Client: The target is the ribosomal protein eL30 from Euryarchaeota: MVDVASLIRKAVETGEVILGSERTIKGLKNGKIKMVIVSNNCPNEVKEDIRHYCSISGAKFREFNGDNHRLGAACGKPFAVSVLGIVNPGESKILEEEVEMG

The starting nanobody, numbered sequentially, is: EVQLQASGGGLVQAGGSLRLSCAASGSLSNIDTVAWYRQSPGKERELVAKSRGGVKTYADSVKGRFTISNDAAKNTVDLQMNSLKPEDTAVYYCNALLITLEGPSIIIESVWGQGTQVTVSS

Computed backbone of the complex, before any changes:
Amino acid sequence: MVDVASLIRKAVETGEVILGSERTIKGLKNGKIKMVIVSNNCPNEVKEDIRHYCSISGAKFREFNGDNHRLGAACGKPFAVSVLGIVNPGESKILEEEVEMG
Amino acid sequence: EVQLQASGGGLVQAGGSLRLSCAASGSLSNIDTVAWYRQSPGKERELVAKSRGGVKTYADSVKGRFTISNDAAKNTVDLQMNSLKPEDTAVYYCNALLITLEGPSIIIESVWGQGTQVTVSS
């Protein structure tokens, strides 16, 4: 089983990502987002907004098995991340169907 | 918009040296990290060296032999490769990691140059 955090880190390092809900939602509305990953403590209102825009745009929606500090660490950042938008996975296999969030 | 161009590859005998150059053009203010990666046939692309804010990191396999440096006059990031070995044979890619602040959000984008072939013969 491939470690999800390492796939996230690879996407951040080799692809194009957005950290933060506001710009991620804008990206979803513009059809630029391939996948959104939310922390397990992402506020319900934000999570449901993102789920809605993912369903409209065809982007994948996933919940990370960890809180916003753990998702931030997976991105290689010292700050919390509640919402991660993936525009381009680069060399990461994060978009493949076999990947489990844990 | 940032564009990268790698150059300086070629054929060299073991023990020799090469200097790779990565020229950057476009809007350079958003560059957070510059790096060199390499890829041998059948293997995943691997980090060789990176520089972030002057802090330099090297793969164990090249430490002591390779040096990453900036040339501000040419607006390039160079990789000096000394004491080359056949296992250093690969296509070398330069990479820049761009960070853009958009209100409370952060956009992170990796930009890749075209590869340059390095071949080390015994």
């Amino acid at each position: 089983m491939v470690d999800v955090a390492s796939l996230i880190r690879k996407a951040v390092e080799t692809g194009e990502v957005i950290l933060g809900s506001e710009r991620t939602i804008k990206g979803l509305k513009n059809g630029k987002i391939k996948m959104v990953i939310v922390s397990n403590n992402c506020p319900n209102e934000v999570k449901e907004d993102i789920r809605h825009y993912c369903s409209i745009s065809g982007a994948k929606f996933r919940e990370f098995n960890g809180d916003n500090h753990r998702l931030g660490a997976a991105c290689g950042k010292p700050f919390a991340v509640s919402v991660l938008g993936i525009v381009n996975p680069g060399e990461s296999k994060i978009l493949e169907e076999e990947v489990e969030m844990g | 918009e940032v564009q990268l161009q790698a150059s300086g590859g070629g054929l060299v005998q073991a023990g020799g040296s090469l200097r790779l150059s990565c020229a950057a053009s476009g809007s350079l203010s958003n560059i957070d990290t510059v790096a060199w990666y390499r890829q041998s046939p059948g293997k995943e692309r691997e980090l060789v060296a990176k520089s972030r804010g002057g802090v330099k990191t090297y793969a164990d396999s090249v430490k002591g032999r390779f040096t990453i440096s900036n040339d501000a006059a040419k607006n390039t990031v160079d990789l000096q490769m000394n004491s080359l070995k056949p296992e250093d044979t690969a296509v070398y890619y330069c990479n820049a990691l761009l960070i853009t602040l958009e209100g409370p959000s952060i956009i992170i984008e990796s930009v890749w140059g075209q590869g340059t072939q390095v071949t080390v013969s015994s």

Consultant: All structures and binding changes here are computed, not measured.

Client: The binder's Ser105, in CDR3, rests against target Arg23 and hydrogen-bonds to its backbone. Would Ser105→Trp bind any differently from our baseline, the starting design?

Consultant: Yes, far more weakly, by prediction. No reliable bound arrangement emerges. The bulky indole probably cannot fit where serine meets the backbone.

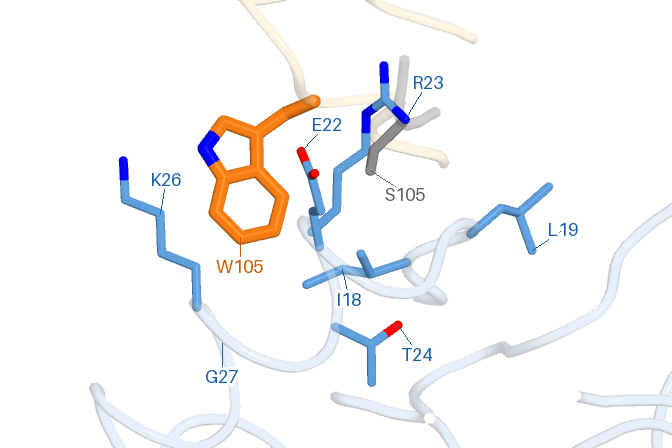
Ser105→Trp near target Glu22 and Arg23, with the old side chain gray, the new one orange and target residues blue. Throughout, dashed lines are the polar contacts of just the one model drawn; the text follows the consensus of the predictions, so the two can differ.

Client: Binder Ile108 touches target Val12, Val17 and Leu19, and pairs backbones with Val17. How would Ile108→Val change the interaction?

Consultant: It is predicted to weaken it. Valine keeps the Val17 and Leu19 contacts but loses Val12. Binder Glu102 gains a salt bridge to target Arg23, apparently too little to offset a less well filled hydrophobic patch.

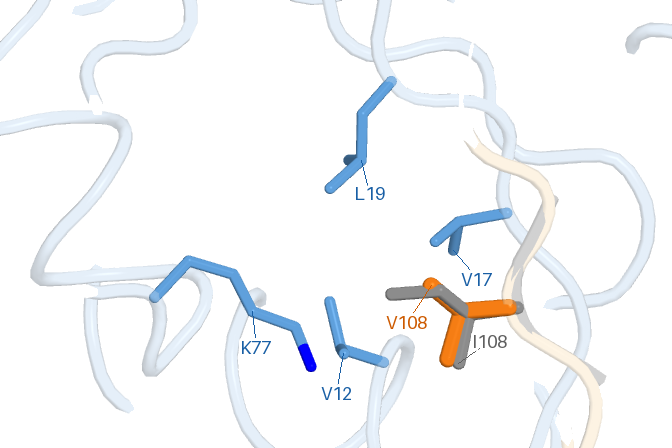
Ile108→Val beside target Val12, Val17 and Leu19.

Client: Binder Pro104 touches target Glu22, while Ile106 lies against target Leu19 and Phe79, pairing backbones with Leu19. Is Pro104→Val with Ile106→Thr an upgrade?

Consultant: No, it's a large predicted downgrade, with no dependable complex. Losing proline's rigidity or putting a hydroxyl against hydrophobic residues could each be responsible.

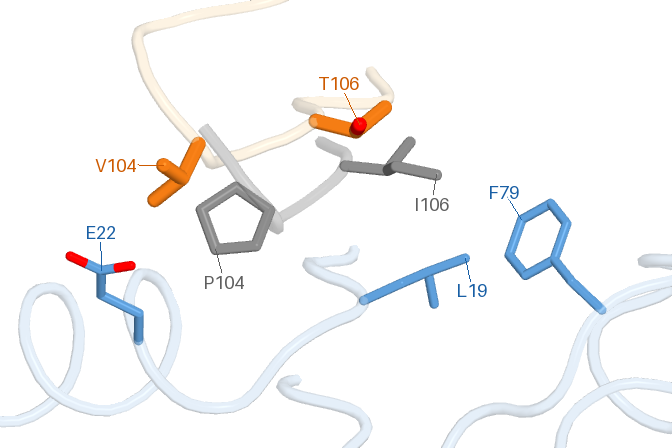
Pro104→Val and Ile106→Thr, overlaid on the baseline pose near target Leu19, Glu22 and Phe79.

Client: Binder Ile107 leans on target Arg23. Would you classify Ile107→Asn as affinity-enhancing, affinity-reducing or neutral?

Consultant: Strongly affinity-reducing in the model, which cannot place the binder with confidence. Isoleucine may cover arginine's hydrocarbon stem or keep CDR3 extended, and asparagine is poor at both.

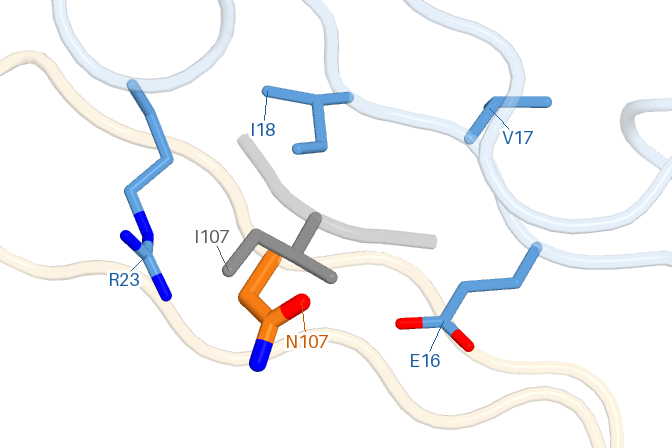
Ile107→Asn, overlaid on the baseline pose near target Ile18 and Arg23.

Client: I need something at least as good as the baseline. Does Ser105→Asn, at the contact with target Arg23, clear that bar?

Consultant: No, it is predicted to fall far short, with no clear docking position. Asparagine can hydrogen-bond, so polarity alone seems insufficient here.

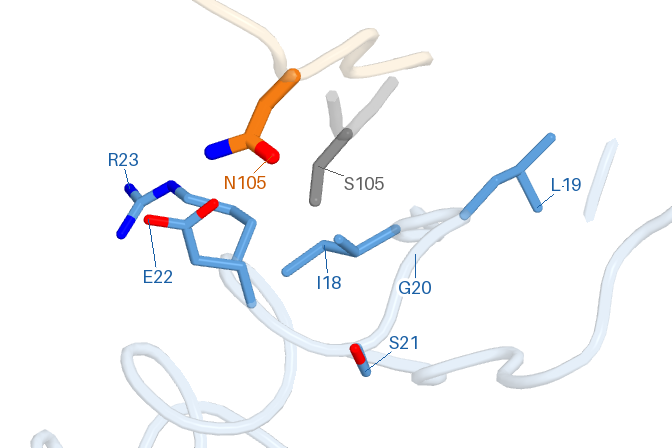
Ser105→Asn, overlaid on the baseline pose near target Gly20, Glu22 and Arg23.

Client: Would swapping the baseline for Ile107→Gln, again changing the residue against target Arg23, improve our hit?

Consultant: No, expect a major setback, with no trustworthy pose. A longer amide also fails, suggesting a need for hydrophobicity or beta-branching.

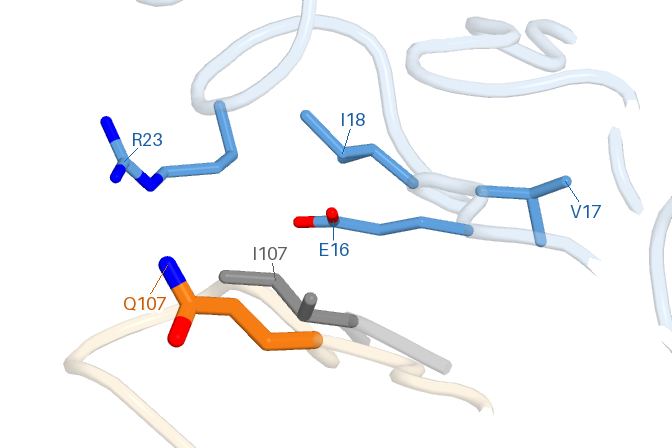
Ile107→Gln, overlaid on the baseline pose near target Ile18 and Arg23.

Client: Binder Asn95 only grazes target Glu13, and binder Leu97 sits against it. Would Asn95→Lys with Leu97→Ile bind any differently?

Consultant: Yes, much more weakly in the prediction, which leaves the complex uncertain. Lysine might complement glutamate, but its length or isoleucine's different branching may disturb the base of CDR3. This trial cannot separate the two mutations.

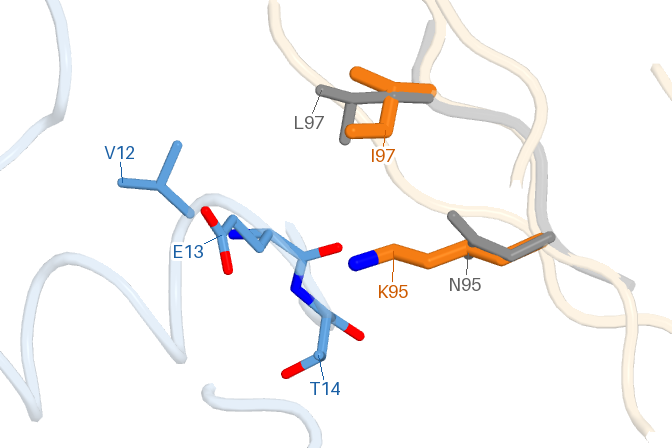
Asn95→Lys and Leu97→Ile, overlaid on the baseline pose near target Glu13.

Client: Binder Glu102 makes only glancing contact with target Arg23. How would Glu102→His change the interaction?

Consultant: It is predicted to weaken it greatly, leaving no convincing pose. So faint a contact doesn't explain that, though losing the charge attraction to arginine may contribute.

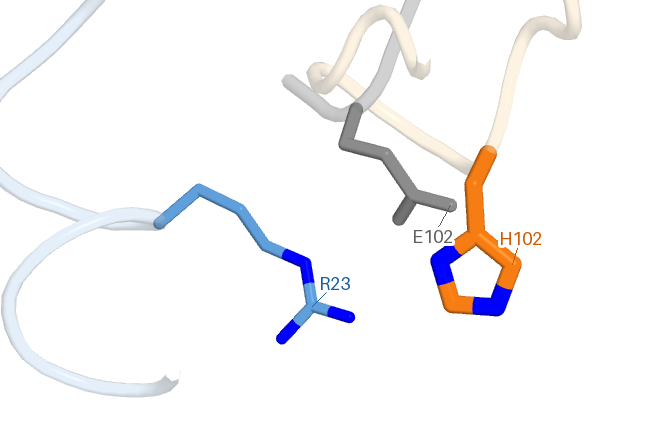
Glu102→His, overlaid on the baseline pose near target Arg23.

Client: Binder Ser110 touches target Thr14 and hydrogen-bonds to the backbones of Glu13 and Gly15. Is Ser110→Ala an upgrade?

Consultant: Yes, it's a predicted upgrade, and becomes the baseline. Alanine nestles against Thr14 and Gly15, keeping the backbone pairing with Gly15. Serine's bond to Glu13 goes, but binder Asn95 now bonds to that backbone, and binder Lys50 forms a salt bridge with Glu13. Removing the hydroxyl may let these neighbors settle closer.

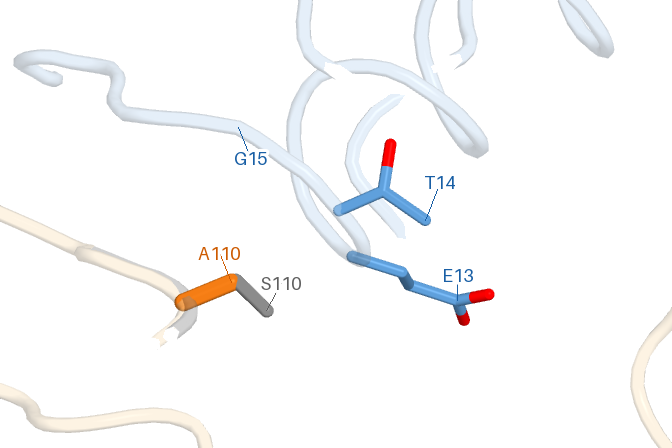
Ser110→Ala beside target Glu13, Thr14 and Gly15.

Client: How would you classify Ser105→Pro, which replaces the serine bonded to target Arg23's backbone?

Consultant: Sharply affinity-reducing, as modelled, with no settled placement. Proline has no hydroxyl and constrains the chain, probably spoiling that backbone contact.

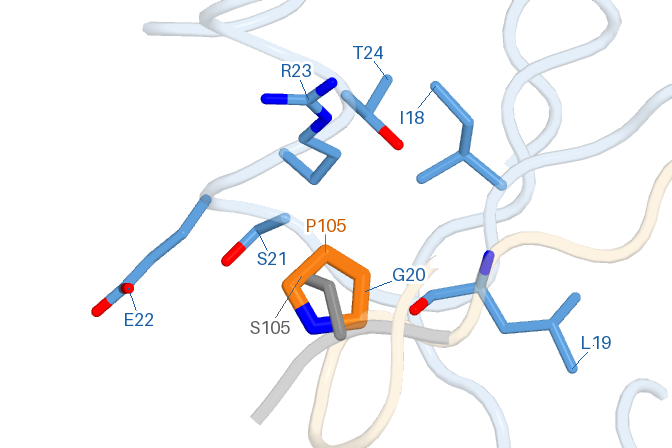
Ser105→Pro, overlaid on the baseline pose near target Gly20, Glu22 and Arg23.

Client: Ser105→Asp alters the same Arg23 contact. Is it at least as good as the baseline?

Consultant: Yes, it is predicted to surpass it, so Asp105 joins Ala110 in the baseline. Aspartate touches target Gly20, Glu22 and Arg23, hydrogen-bonding to the backbones of the last two. These lie at the start of a helix, where exposed backbone NH groups favor a negative charge, which could explain why neutral asparagine fared differently. That apparently outweighs Glu22's nearby like charge and the loss of binder Pro104's and Ile107's contacts.

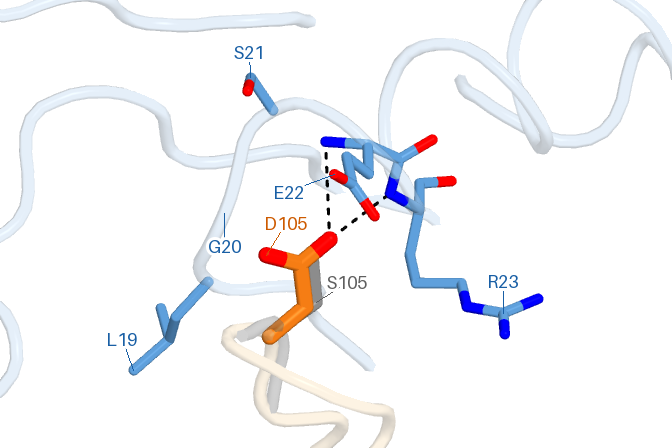
Ser105→Asp beside target Gly20, Glu22 and Arg23.

Client: Binder Leu97 touches target Glu13, and Asp105 holds that helix end. Would switching to Leu97→Gly with Asp105→Thr improve our hit?

Consultant: No, it's a severe computed setback, without a reliable complex. Glycine removes packing and adds flexibility, while threonine removes the charge. Either or both could be responsible.

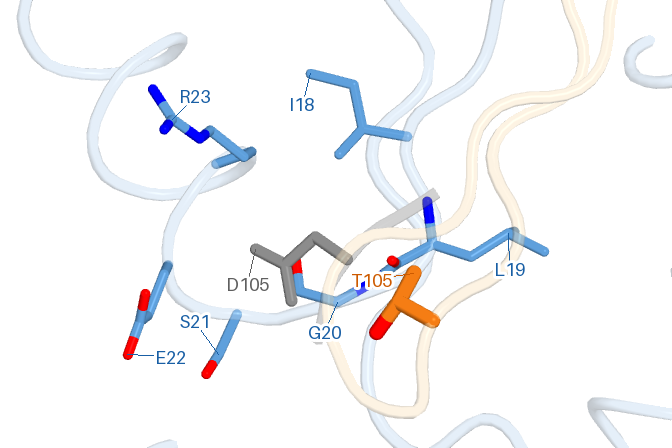
Asp105→Thr, overlaid on the baseline pose near target Gly20, Glu22 and Arg23.

Client: Binder Ala110 sits against target Thr14 and pairs backbones with Gly15. Would Ala110→Met bind any differently?

Consultant: Yes, predicted binding is far weaker, and the pose is unresolved. There is probably no room for a long side chain where the backbones run so close.

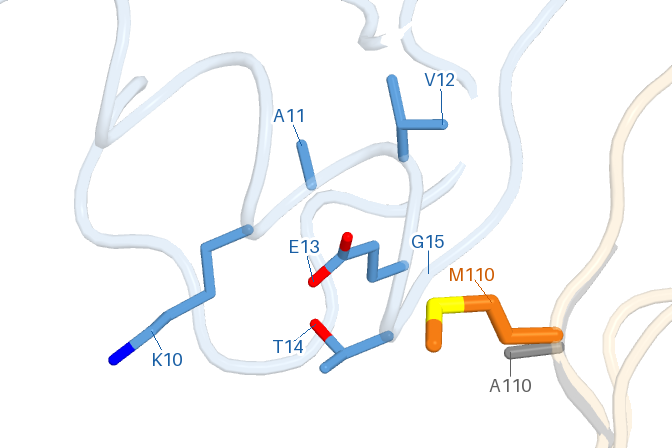
Ala110→Met, overlaid on the baseline pose near target Glu13, Thr14 and Gly15.

Client: Binder Leu97 meets target Glu13, and Ile108 covers target Val12, Val17 and Leu19. How would Leu97→Met with Ile108→Thr change the interaction?

Consultant: It is expected to weaken it greatly. Methionine touches Val12 and Glu13. Threonine keeps Val12 and the backbone pairing, and adds a hydrogen bond to Val17's backbone, but stops packing against Val17 and Leu19. Binder Asn95 also loses its bond to Glu13. Reduced hydrophobic coverage would fit the earlier valine result, though methionine may share the blame.

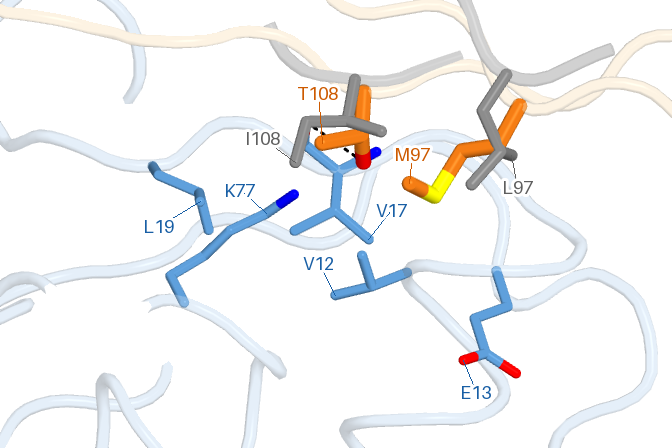
Leu97→Met and Ile108→Thr beside target Val12, Glu13, Val17 and Leu19.

Client: Binder Ile106 contacts target Leu19 and Phe79. Is Ile106→Met an upgrade?

Consultant: No, it's a predicted sideways move, so the baseline keeps isoleucine. Methionine preserves both contacts and the backbone pairing with Leu19, suggesting that another hydrophobic side chain of similar size can serve.

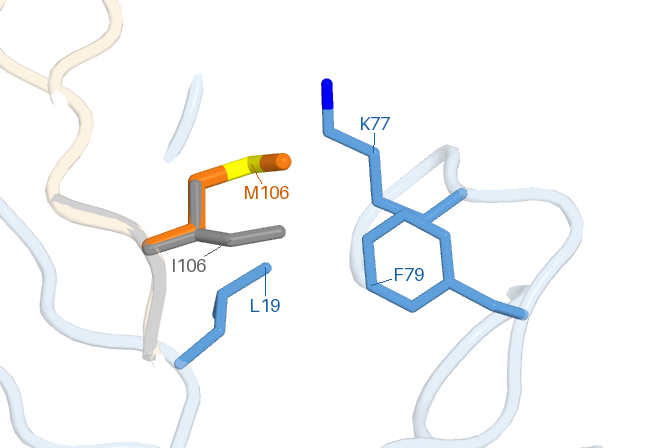
Ile106→Met beside target Leu19 and Phe79.

Client: Binder Val34, in CDR1, has no consistent target contact, while binder Glu109 lies against the like-charged target Glu16. How would you classify Val34→Arg with Glu109→Arg?

Consultant: Affinity-enhancing by prediction, and both mutations enter the baseline. Arg109 rests against Glu16, though no salt bridge appears, and Arg34 still makes no lasting contact. Relief of charge repulsion is plausible, but neither mutation is tried alone, so neither can take the credit.

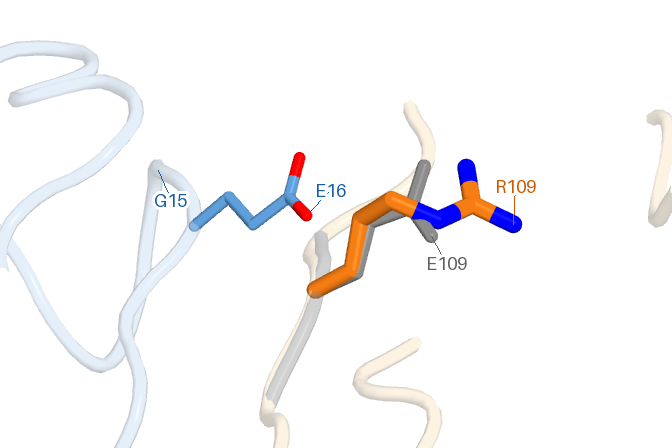
Glu109→Arg beside target Gly15 and Glu16.

Client: Which design comes out best overall?

Consultant: The one carrying Val34→Arg, Ser105→Asp, Glu109→Arg and Ser110→Ala, predicted to bind far better than the start, with a confidently modelled interface: EVQLQASGGGLVQAGGSLRLSCAASGSLSNIDTRAWYRQSPGKERELVAKSRGGVKTYADSVKGRFTISNDAAKNTVDLQMNSLKPEDTAVYYCNALLITLEGPDIIIRAVWGQGTQVTVSS

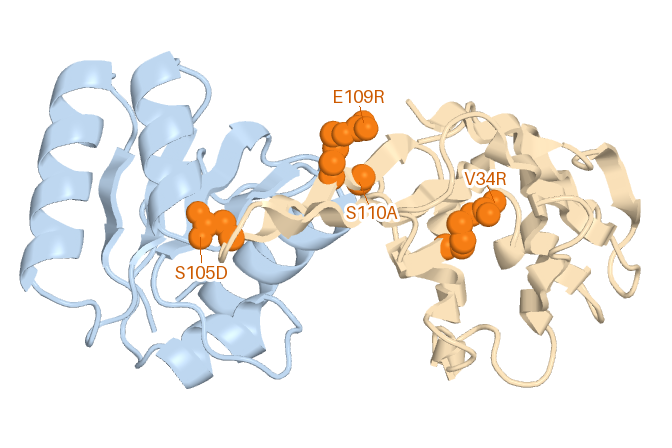
The final complex, with the target pale blue, the binder pale orange and side chains that differ from the start as orange spheres.

Client: What does this target want from a binder?

Consultant: The predictions favor an extended CDR3 whose positions 106, 108 and 110 pair backbones with target Leu19, Val17 and Gly15. They favor isoleucine or methionine at 106 against Leu19 and Phe79, isoleucine at 108 across Val12, Val17 and Leu19, and a small alanine at 110. Aspartate suits 105 at the helix start, and arginine suits 109 beside target Glu16, at least together with binder Arg34.

Around that core, binder Lys50, Asn95 and Leu97 engage target Glu13, binder Tyr37 and Trp112 meet target Thr14, and binder Glu102 and Glu44 form salt bridges with target Arg23 and Lys93, respectively.

The predictions disfavor tryptophan, asparagine or proline at 105, amides at 107, a shorter side chain at 108, bulk at 110 and histidine at 102. Changes at 95, 97 and 104 fare badly too, but appear only in pairs, so their individual costs remain uncertain.